Tuning a minibinder against the chaperone SscA

Our target is the secretion system chaperone SscA, from Enterobacterales.

Target sequence: MNIQPSDAVTNFMRRGGSLQMLAKMDPQDLALVYEYTVQLCQGGEYDGAKRLLNLLVRLDHWNFSYWLTLGLCYQQTADFHQAIYCFSRAGQIQLDDPRPACSAGECYLACGNTDYAEKAFRRALSWCNSHPQWVQEQLQAERGLAALLLEVPHV

Starting minibinder: MTLEEILEILLSLLQRAANVLSALGDPDLYDQYLDFDFDSPDDIKDYIFGDDDDDDDDFFDGFDDFDDFDEDELEEALEELAEAIKSL

Computed backbone of the complex, before any changes:
């Protein structure tokens, strides 16, 4: 079947393709821009980092680090619904990484959604699986679950 | 790297995306993916460091069209794109 290039690209874009893939962008160029966004975050420039990351996620919406960092920036500015959306994207990209679920749990807790907070923290713990690289995420999730248990009354 | 160097890289990336979308000849795709219009590094600088911050909800509307993907659908779309490129 002779598929027209514009139709194939349309299908690609609608089925999860990205501009980075389509335009064959040099990954080093994106990495340099991303390193600058990390510097903005480290300096507390969260609004600038959000706007830069918004451009980056439009160019490569399959990038785990872009979504995770964008969610962290929204979390720092108390934009919890936006943060949870970003962490959901990140978790879909790297299923076994506990960081999005851990941070989403904190956002749900801040919103008062204790049911989803518990689910998110337990999911993060399952992926930590006592690996040493995830010790901070494990402690974070355990503290979140403990806070939820202290808030639930017993009869 | 300096801010100026980063802004030049960003402009180059965005212009490369614009060129590819323009070559497709579908203005709806162009409008969907280039909802920003940057002509110079200063335009990007004003976007990043400007004081207007009332547009956070609009940034995610475009991604709703991309929420139905899974790994199998993406792999199939990549195969179809590769096939179409071979026909050129």
């Amino acid at each position: 079947m002779n598929i027209q290039p514009s139709d194939a690209v349309t299908n690609f874009m609608r089925r999860g393709g990205s501009l980075q893939m389509l335009a064959k962008m040099d990954p080093q160029d994106l990495a340099l821009v991303y390193e600058y966004t990390v510097q903005l975050c480290q300096g507390g420039e969260y609004d600038g980092a959000k706007r830069l990351l918004n451009l980056l996620v439009r160019l490569d919406h399959w990038n785990f680090s872009y979504w995770l960092t964008l969610g962290l920036c929204y979390q720092q500015t108390a934009d919890f619904h936006q943060a949870i959306y970003c962490f959901s994207r990140a978790g879909q990209i790297q299923l076994d990484d506990p960081r999005p679920a851990c941070s989403a749990g904190e956002c749900y807790l801040a919103c008062g959604n204790t049911d989803y907070a518990e689910k998110a923290f337990r999911r993060a713990l399952s992926w930590c699986n006592s690996h040493p690289q995830w010790v901070q995420e494990q402690l974070q999730a355990e503290r979140g679950l403990a806070a939820l248990l202290l808030e639930v009354p017993h009869v | 790297m300096t801010l100026e160097e980063i802004l030049e890289i960003l402009l180059s990336l965005l212009q490369r995306a614009a060129n590819v979308l323009s070559a497709l000849g579908d203005p709806d795709l162009y409008d969907q993916y280039l909802d920003f219009d940057f002509d110079s590094p200063d335009d990007i600088k004003d976007y990043i460091f400007g004081d207007d911050d009332d547009d956070d909800d609009d940034f995610f509307d475009g991604f709703d069209d991309f929420d139905d993907f899974d790994e199998d659908e993406l792999e199939e779309a990549l195969e179809e794109l590769a096939e179409a490129i071979k026909s050129l």

However plausible they sound, the structures and binding effects that follow are all computed, not measured.

We begin with p.Met1Ile, p.Phe59Leu and p.Phe69Trp in the starting binder, our template. Met1 touches target Leu32, Phe59 meets target Asn54 and hydrogen-bonds through its backbone to target Arg58, and Phe69 lies against target Gly16 and Trp62. This variant is predicted to be less able to bind. Ile1 keeps its partner, but Leu59 loses the hydrogen bond while reaching target Tyr74, and Trp69 leaves target Gly16. Either loss could matter.

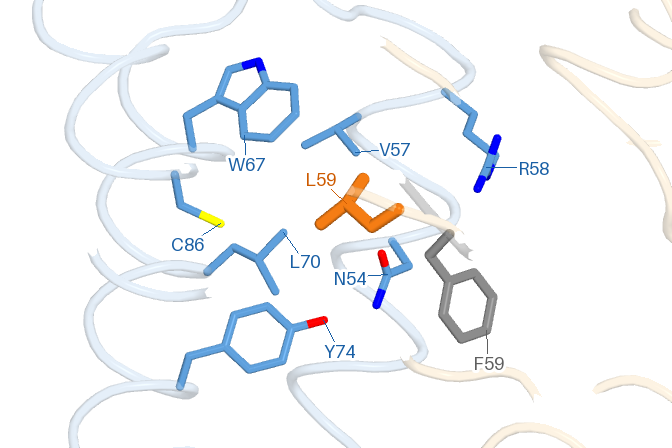
Here is p.Phe59Leu near target Asn54, Arg58 and Tyr74, with the old side chain gray, the new one orange and target residues blue. Here and below, any dashes link polar atoms that lie close in one sampled model; the discussion ignores those that don't recur across predictions.

Next come p.Arg16Glu, p.Asp51Glu and p.Asp64Glu. Arg16 hydrogen-bonds to the backbone of target Ala23, Asp51 has no lasting partner, and Asp64 grazes target Tyr85. Following these replacements, the binder is predicted to bind about as tightly as the template. The acidic swaps change little. Glu16 cannot donate arginine's hydrogen bond and only brushes target Ala23, so that bond seems dispensable.

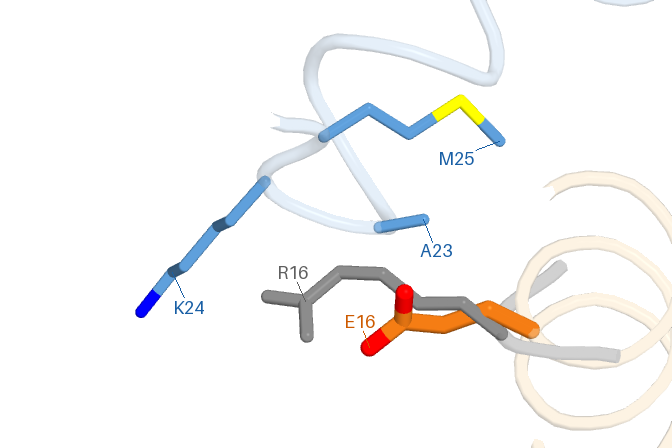
The replacement p.Arg16Glu appears beside target Ala23, Lys24 and Met25.

Now take p.Phe63Asp, p.Phe69His and p.Ala77Ile. Phe63 nestles among target Val57, Arg58, His61 and Trp67, Phe69 meets target Gly16 and Trp62, and Ala77 faces target Phe12 and Arg15. Against the template, the prediction comes back roughly equivalent. The binder shifts: Asp63 only skims target Tyr85, His69 moves to target Gln92, and Ile77 to target Trp62. New contacts, including a salt bridge from binder Asp35 to target Arg58, may offset the losses.

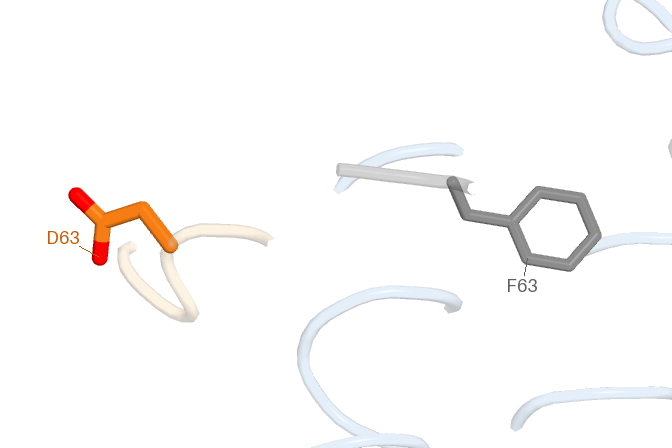
For p.Phe63Asp, the old binder is laid onto the new pose, with no target residue near enough to draw.

Our next design carries p.Phe38Tyr, p.Asp51Gln and p.Leu88Lys. Phe38 touches target Leu55, Asp51 is unengaged, and Leu88 rests on target Pro5. Given these, the binder is expected to bind much as the template does. Tyr38 loses its contact and Gln51 finds none, while Lys88 still reaches target Pro5, presumably with the hydrocarbon part of its side chain. These positions appear tolerant.

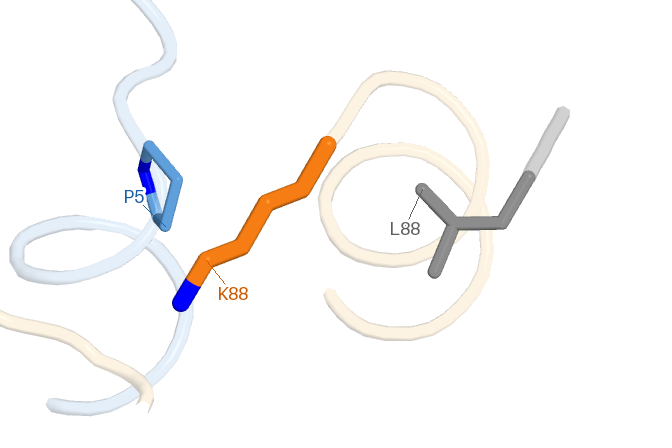
This is p.Leu88Lys at target Pro5, with the old binder laid onto the new pose.

Consider p.Ile48Val, p.Asp56Phe and p.Glu80Gln. Ile48 sits against target Gly48 and Leu52, its backbone bonded to target Arg51. Asp56 has no regular partner, and Glu80 pairs with target Asn11 and Arg15. Checked in silico, this looks like a wash. Val48 does everything isoleucine does, and Phe56 finds target Tyr74, Gln82, Tyr85 and Cys86. But neutral Gln80 gives up its hydrogen bond and salt bridge, and binder Phe59 and Phe60 shed contacts, so gains and losses may cancel.

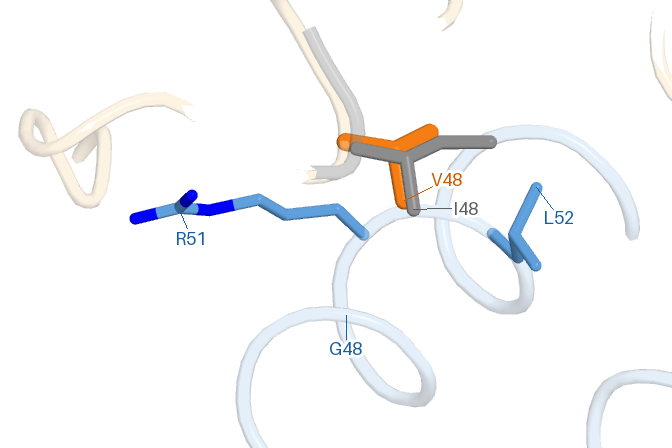
We see p.Ile48Val with target Gly48, Arg51 and Leu52.

We turn to p.Ile6Thr, p.Leu24Arg and p.Phe66Leu. Ile6 touches target Leu32, Val33 and Tyr36, Leu24 touches target Val9, and Phe66 touches target Met13 and His61. The combination is predicted to weaken binding. Thr6 lets go of target Leu32, Leu66 holds nothing consistently, and Arg24 brings a charge to the nonpolar target Val9. Each plausibly erodes hydrophobic contact, though we cannot separate them.

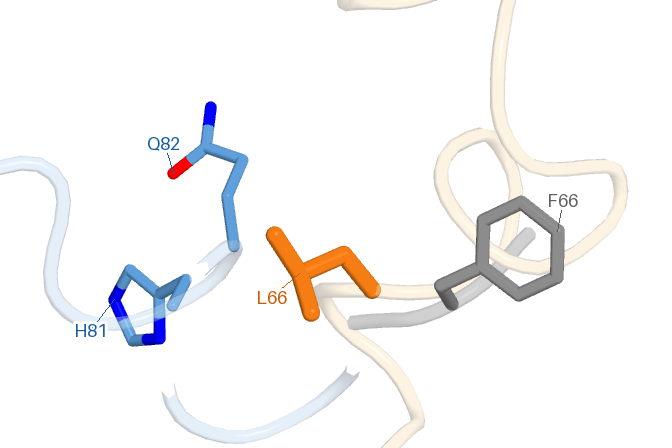
With the old binder laid onto the new pose, p.Phe66Leu is drawn near target His81 and Gln82.

Then we have p.Tyr47His, p.Asp51His and p.Leu74Val. Tyr47 leans on target Arg51 and Leu55, Asp51 is free, and Leu74 meets target Gly16 and Trp62. This variant is predicted to bind about as well as the template. His47 keeps only a faint hold, His51 stays unengaged, and Val74 trades target Trp62 for Met21. Position 74 apparently accepts a smaller side chain that remains nonpolar.

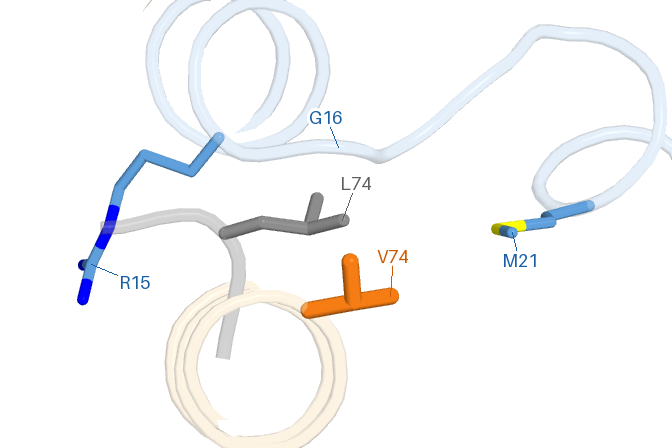
Target Arg15, Gly16 and Met21 accompany p.Leu74Val, with the old binder laid onto the new pose.

On the binder's first helix, we try p.Ile9Val, p.Leu13Phe and p.Leu14Val. Ile9 touches target Asp29 and Leu32, Leu13 fits among target Met25, Asp29, Leu30 and Leu59, and Leu14 also reaches target Leu59. Following these replacements, the binder is expected to bind less tightly. Phe13 keeps the same neighbors, but Val9 makes only glancing contact and Val14 none that lasts. The valines may be too short, or the ring may fit less well.

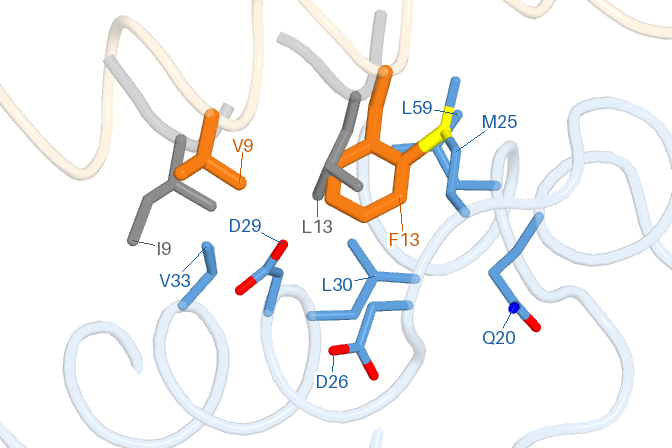
Both p.Leu13Phe and p.Ile9Val appear with target residues including Met25, Asp29, Leu30, Val33 and Leu59.

The next design combines p.Arg16Phe, p.Leu24Ile and p.Phe63Met. Arg16 bonds to target Ala23, Leu24 meets target Val9, and Phe63 occupies the patch around target His61 and Trp67. Relative to the template, the prediction is worse. Phe16 touches target Ala23 without a hydrogen bond, Ile24 stays on target Val9, and Met63 exchanges target Val57 and Arg58 for Arg89. Earlier designs tolerate losses at 16 and 63, so the contacts offer no clear explanation.

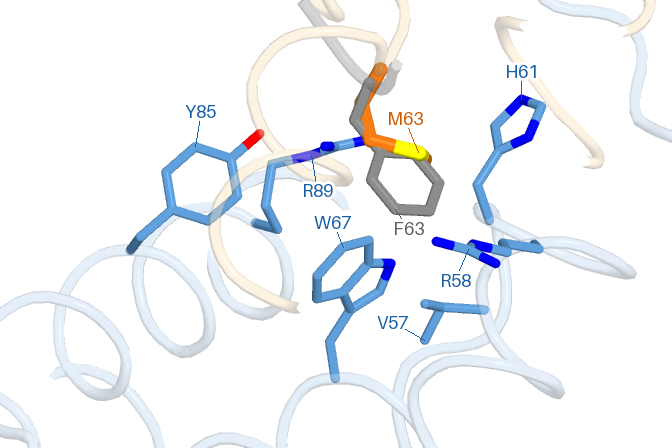
Here p.Phe63Met is shown with target Val57, Arg58, His61, Trp67, Tyr85 and Arg89.

Now for p.Leu24Phe, p.Tyr47Phe and p.Asp56Phe. Leu24 touches only target Val9, Tyr47 lies along target Arg51 and Leu55, and Asp56 has no stable contact. Given these, the binder is predicted to bind better, and all three enter the template. Phe24 spans target Pro5, Val9 and Leu22, Phe47 adds a backbone hydrogen bond to target Arg51, and Phe56 has no settled partner. A broad ring at 24 may cover this nonpolar patch better than leucine, isoleucine or arginine, although no design isolates it.

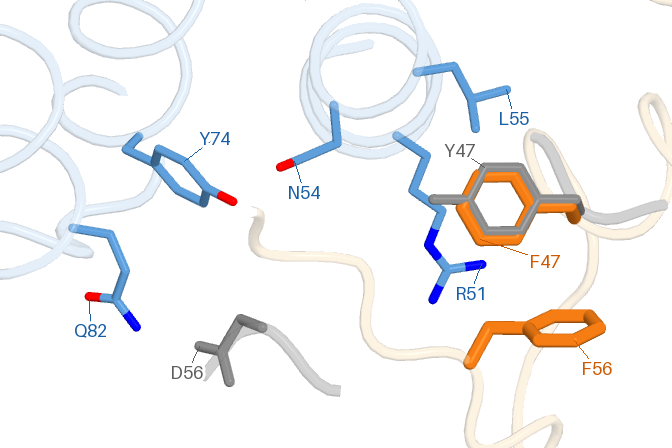
The replacements p.Tyr47Phe and p.Asp56Phe appear with target Arg51, Asn54, Leu55, Tyr74 and Gln82.

On this template we make p.Leu29Val, p.Asp57Glu and p.Leu78Asn. Leu29 now contacts target Ser6 and Val9, Asp57 grazes target Arg58, and Leu78 rests against target Phe12. Checked in silico, this looks like a downgrade. Val29 moves to target Thr10 and Met13, Glu57 is unattached, and binder Asp26 loses its hydrogen bond to target Ser6. Asn78 stays by target Phe12, but a polar amide is probably a poor match for that ring.

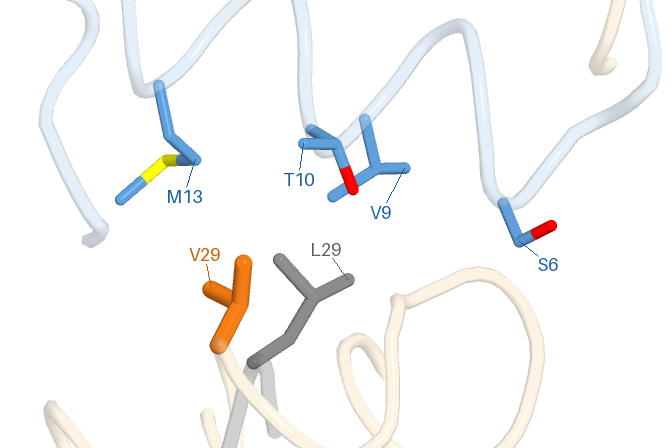
We see p.Leu29Val beside target Ser6, Val9, Thr10 and Met13.

Next are p.Phe36Val, p.Ile48Val and p.Asp52Gly. Phe36 touches target Leu55 and Arg58, Ile48 touches target Gly48 and Leu52, and Asp52 currently has no firm partner. Together they are predicted to strengthen binding, and all three join the template. Both valines keep their predecessors' neighbors. The backbones of Val48 and Gly52 now hydrogen-bond to target Arg51, replacing the bond from binder Phe47, and binder Asp54 adds a salt bridge. Glycine's flexibility may help the loop close around that arginine, but the credit belongs to the set.

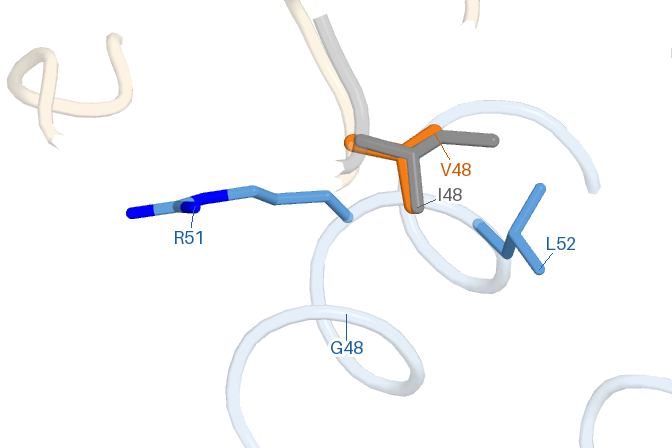
This view shows p.Ile48Val against target Gly48, Arg51 and Leu52.

We move to p.Leu10Met, p.Asp64Met and p.Leu78Val. Leu10 contacts target Val33 and Leu55, Asp64 now hydrogen-bonds to target Tyr85, and Leu78 meets target Phe12. This variant is expected to be about as able to bind as the template. Met10 adds target Leu56, Val78 keeps its partner, and Met64 reaches target His61, Trp62, Trp67 and Arg89. However, binder Phe66 and Asp68 lose contacts, so the interface may simply be redistributed.

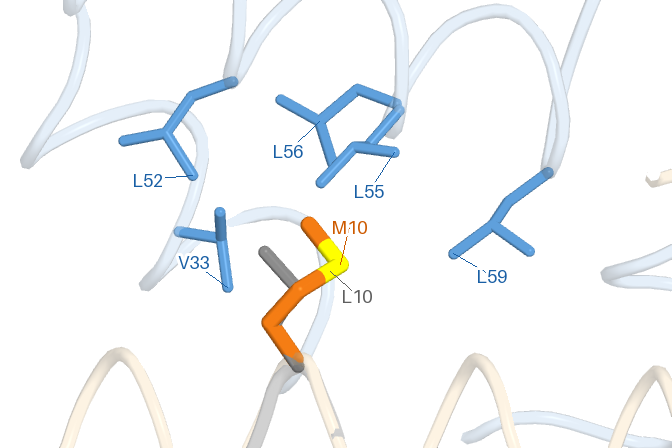
Target Val33, Leu52, Leu55, Leu56 and Leu59 surround p.Leu10Met.

Take p.Leu10Lys, p.Leu29Trp and p.Leu74Asn. Leu10 sits against target Val33 and Leu55, Leu29 against target Ser6 and Val9, and Leu74 against target Phe12, Gly16 and Met21, with a backbone bond to target Arg15. Following these replacements, the binder is predicted to bind far less tightly. No reliable bound arrangement emerges, so we have no contacts to read. Burying a charge at 10, adding bulk at 29 or making 74 polar could each be responsible.

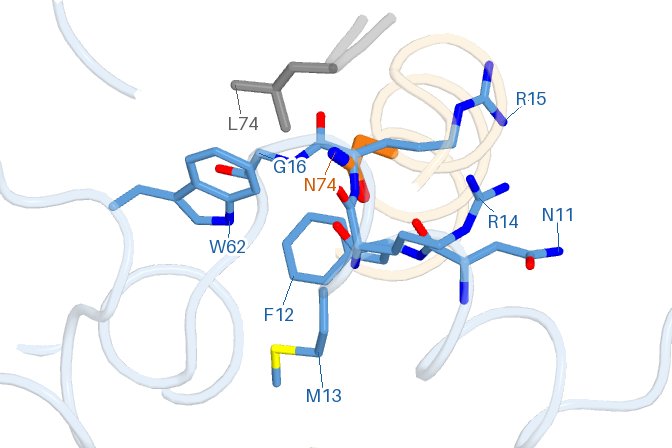
With the variant laid onto the earlier design's pose, p.Leu74Asn appears near target Phe12, Arg15, Gly16 and Trp62.

Now consider p.Leu13Val, p.Leu29Phe and p.Val48Leu. Leu13 lies among target Met25, Asp29, Leu30 and Leu59, Leu29 meets target Ser6 and Val9, and Val48 meets target Gly48, Leu52 and Arg51. Against the template, the prediction is far worse. Again the binder cannot be placed with any certainty. All three stay nonpolar, so shape is the likely issue: valine may underfill 13, a ring may crowd 29, and leucine branches differently at 48.

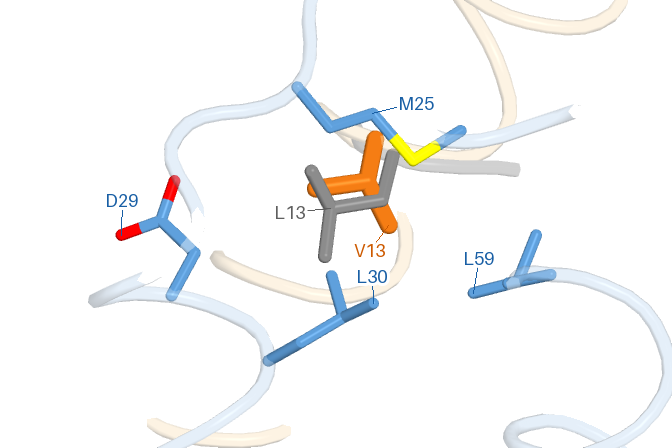
Here is p.Leu13Val among target Met25, Asp29, Leu30 and Leu59.

The best design overall therefore carries p.Leu24Phe, p.Phe36Val, p.Tyr47Phe, p.Ile48Val, p.Asp52Gly and p.Asp56Phe. It is predicted to bind far better than the starting binder, with a confidently modelled interface in which Phe56 now touches target Asn54 and Tyr74.

Final sequence: MTLEEILEILLSLLQRAANVLSAFGDPDLYDQYLDVDFDSPDDIKDFVFGDGDDDFDDFFDGFDDFDDFDEDELEEALEELAEAIKSL

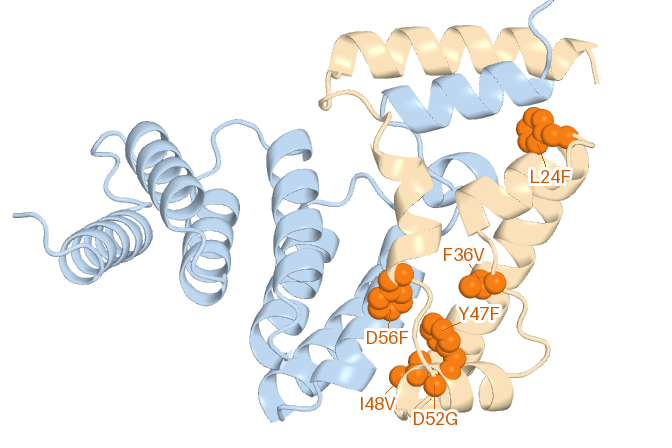
The final complex shows the target in pale blue and the binder in pale orange, with side chains that differ from the start as orange spheres.

So what does SscA want? Bearing in mind that replacements always come in groups, the predictions favor a broad, well-fitted hydrophobic surface. On the binder's first helix, that means isoleucine at 6 and 9, leucine at 13 and 14, and leucine or methionine at 10, facing the target's patch around Leu32, Val33, Leu55 and Leu59. Near target Val9, they favor phenylalanine at binder position 24 and leucine at 29.

Around target Arg51, they favor binder Phe47, a beta-branched residue at 48, and a loop with Gly52 and Asp54 offering backbone oxygens and a negative charge. The binder's phenylalanines at 59, 60, 66 and 69 supply further contact, and the predictions favor keeping its positions 74 and 78 nonpolar beside target Phe12. Binder positions 38, 51, 64 and 88 look forgiving.

The predictions argue against charged or polar side chains at the hydrophobic anchors, and against resizing binder Leu13 or Leu29, since every design that alters either is expected to bind worse.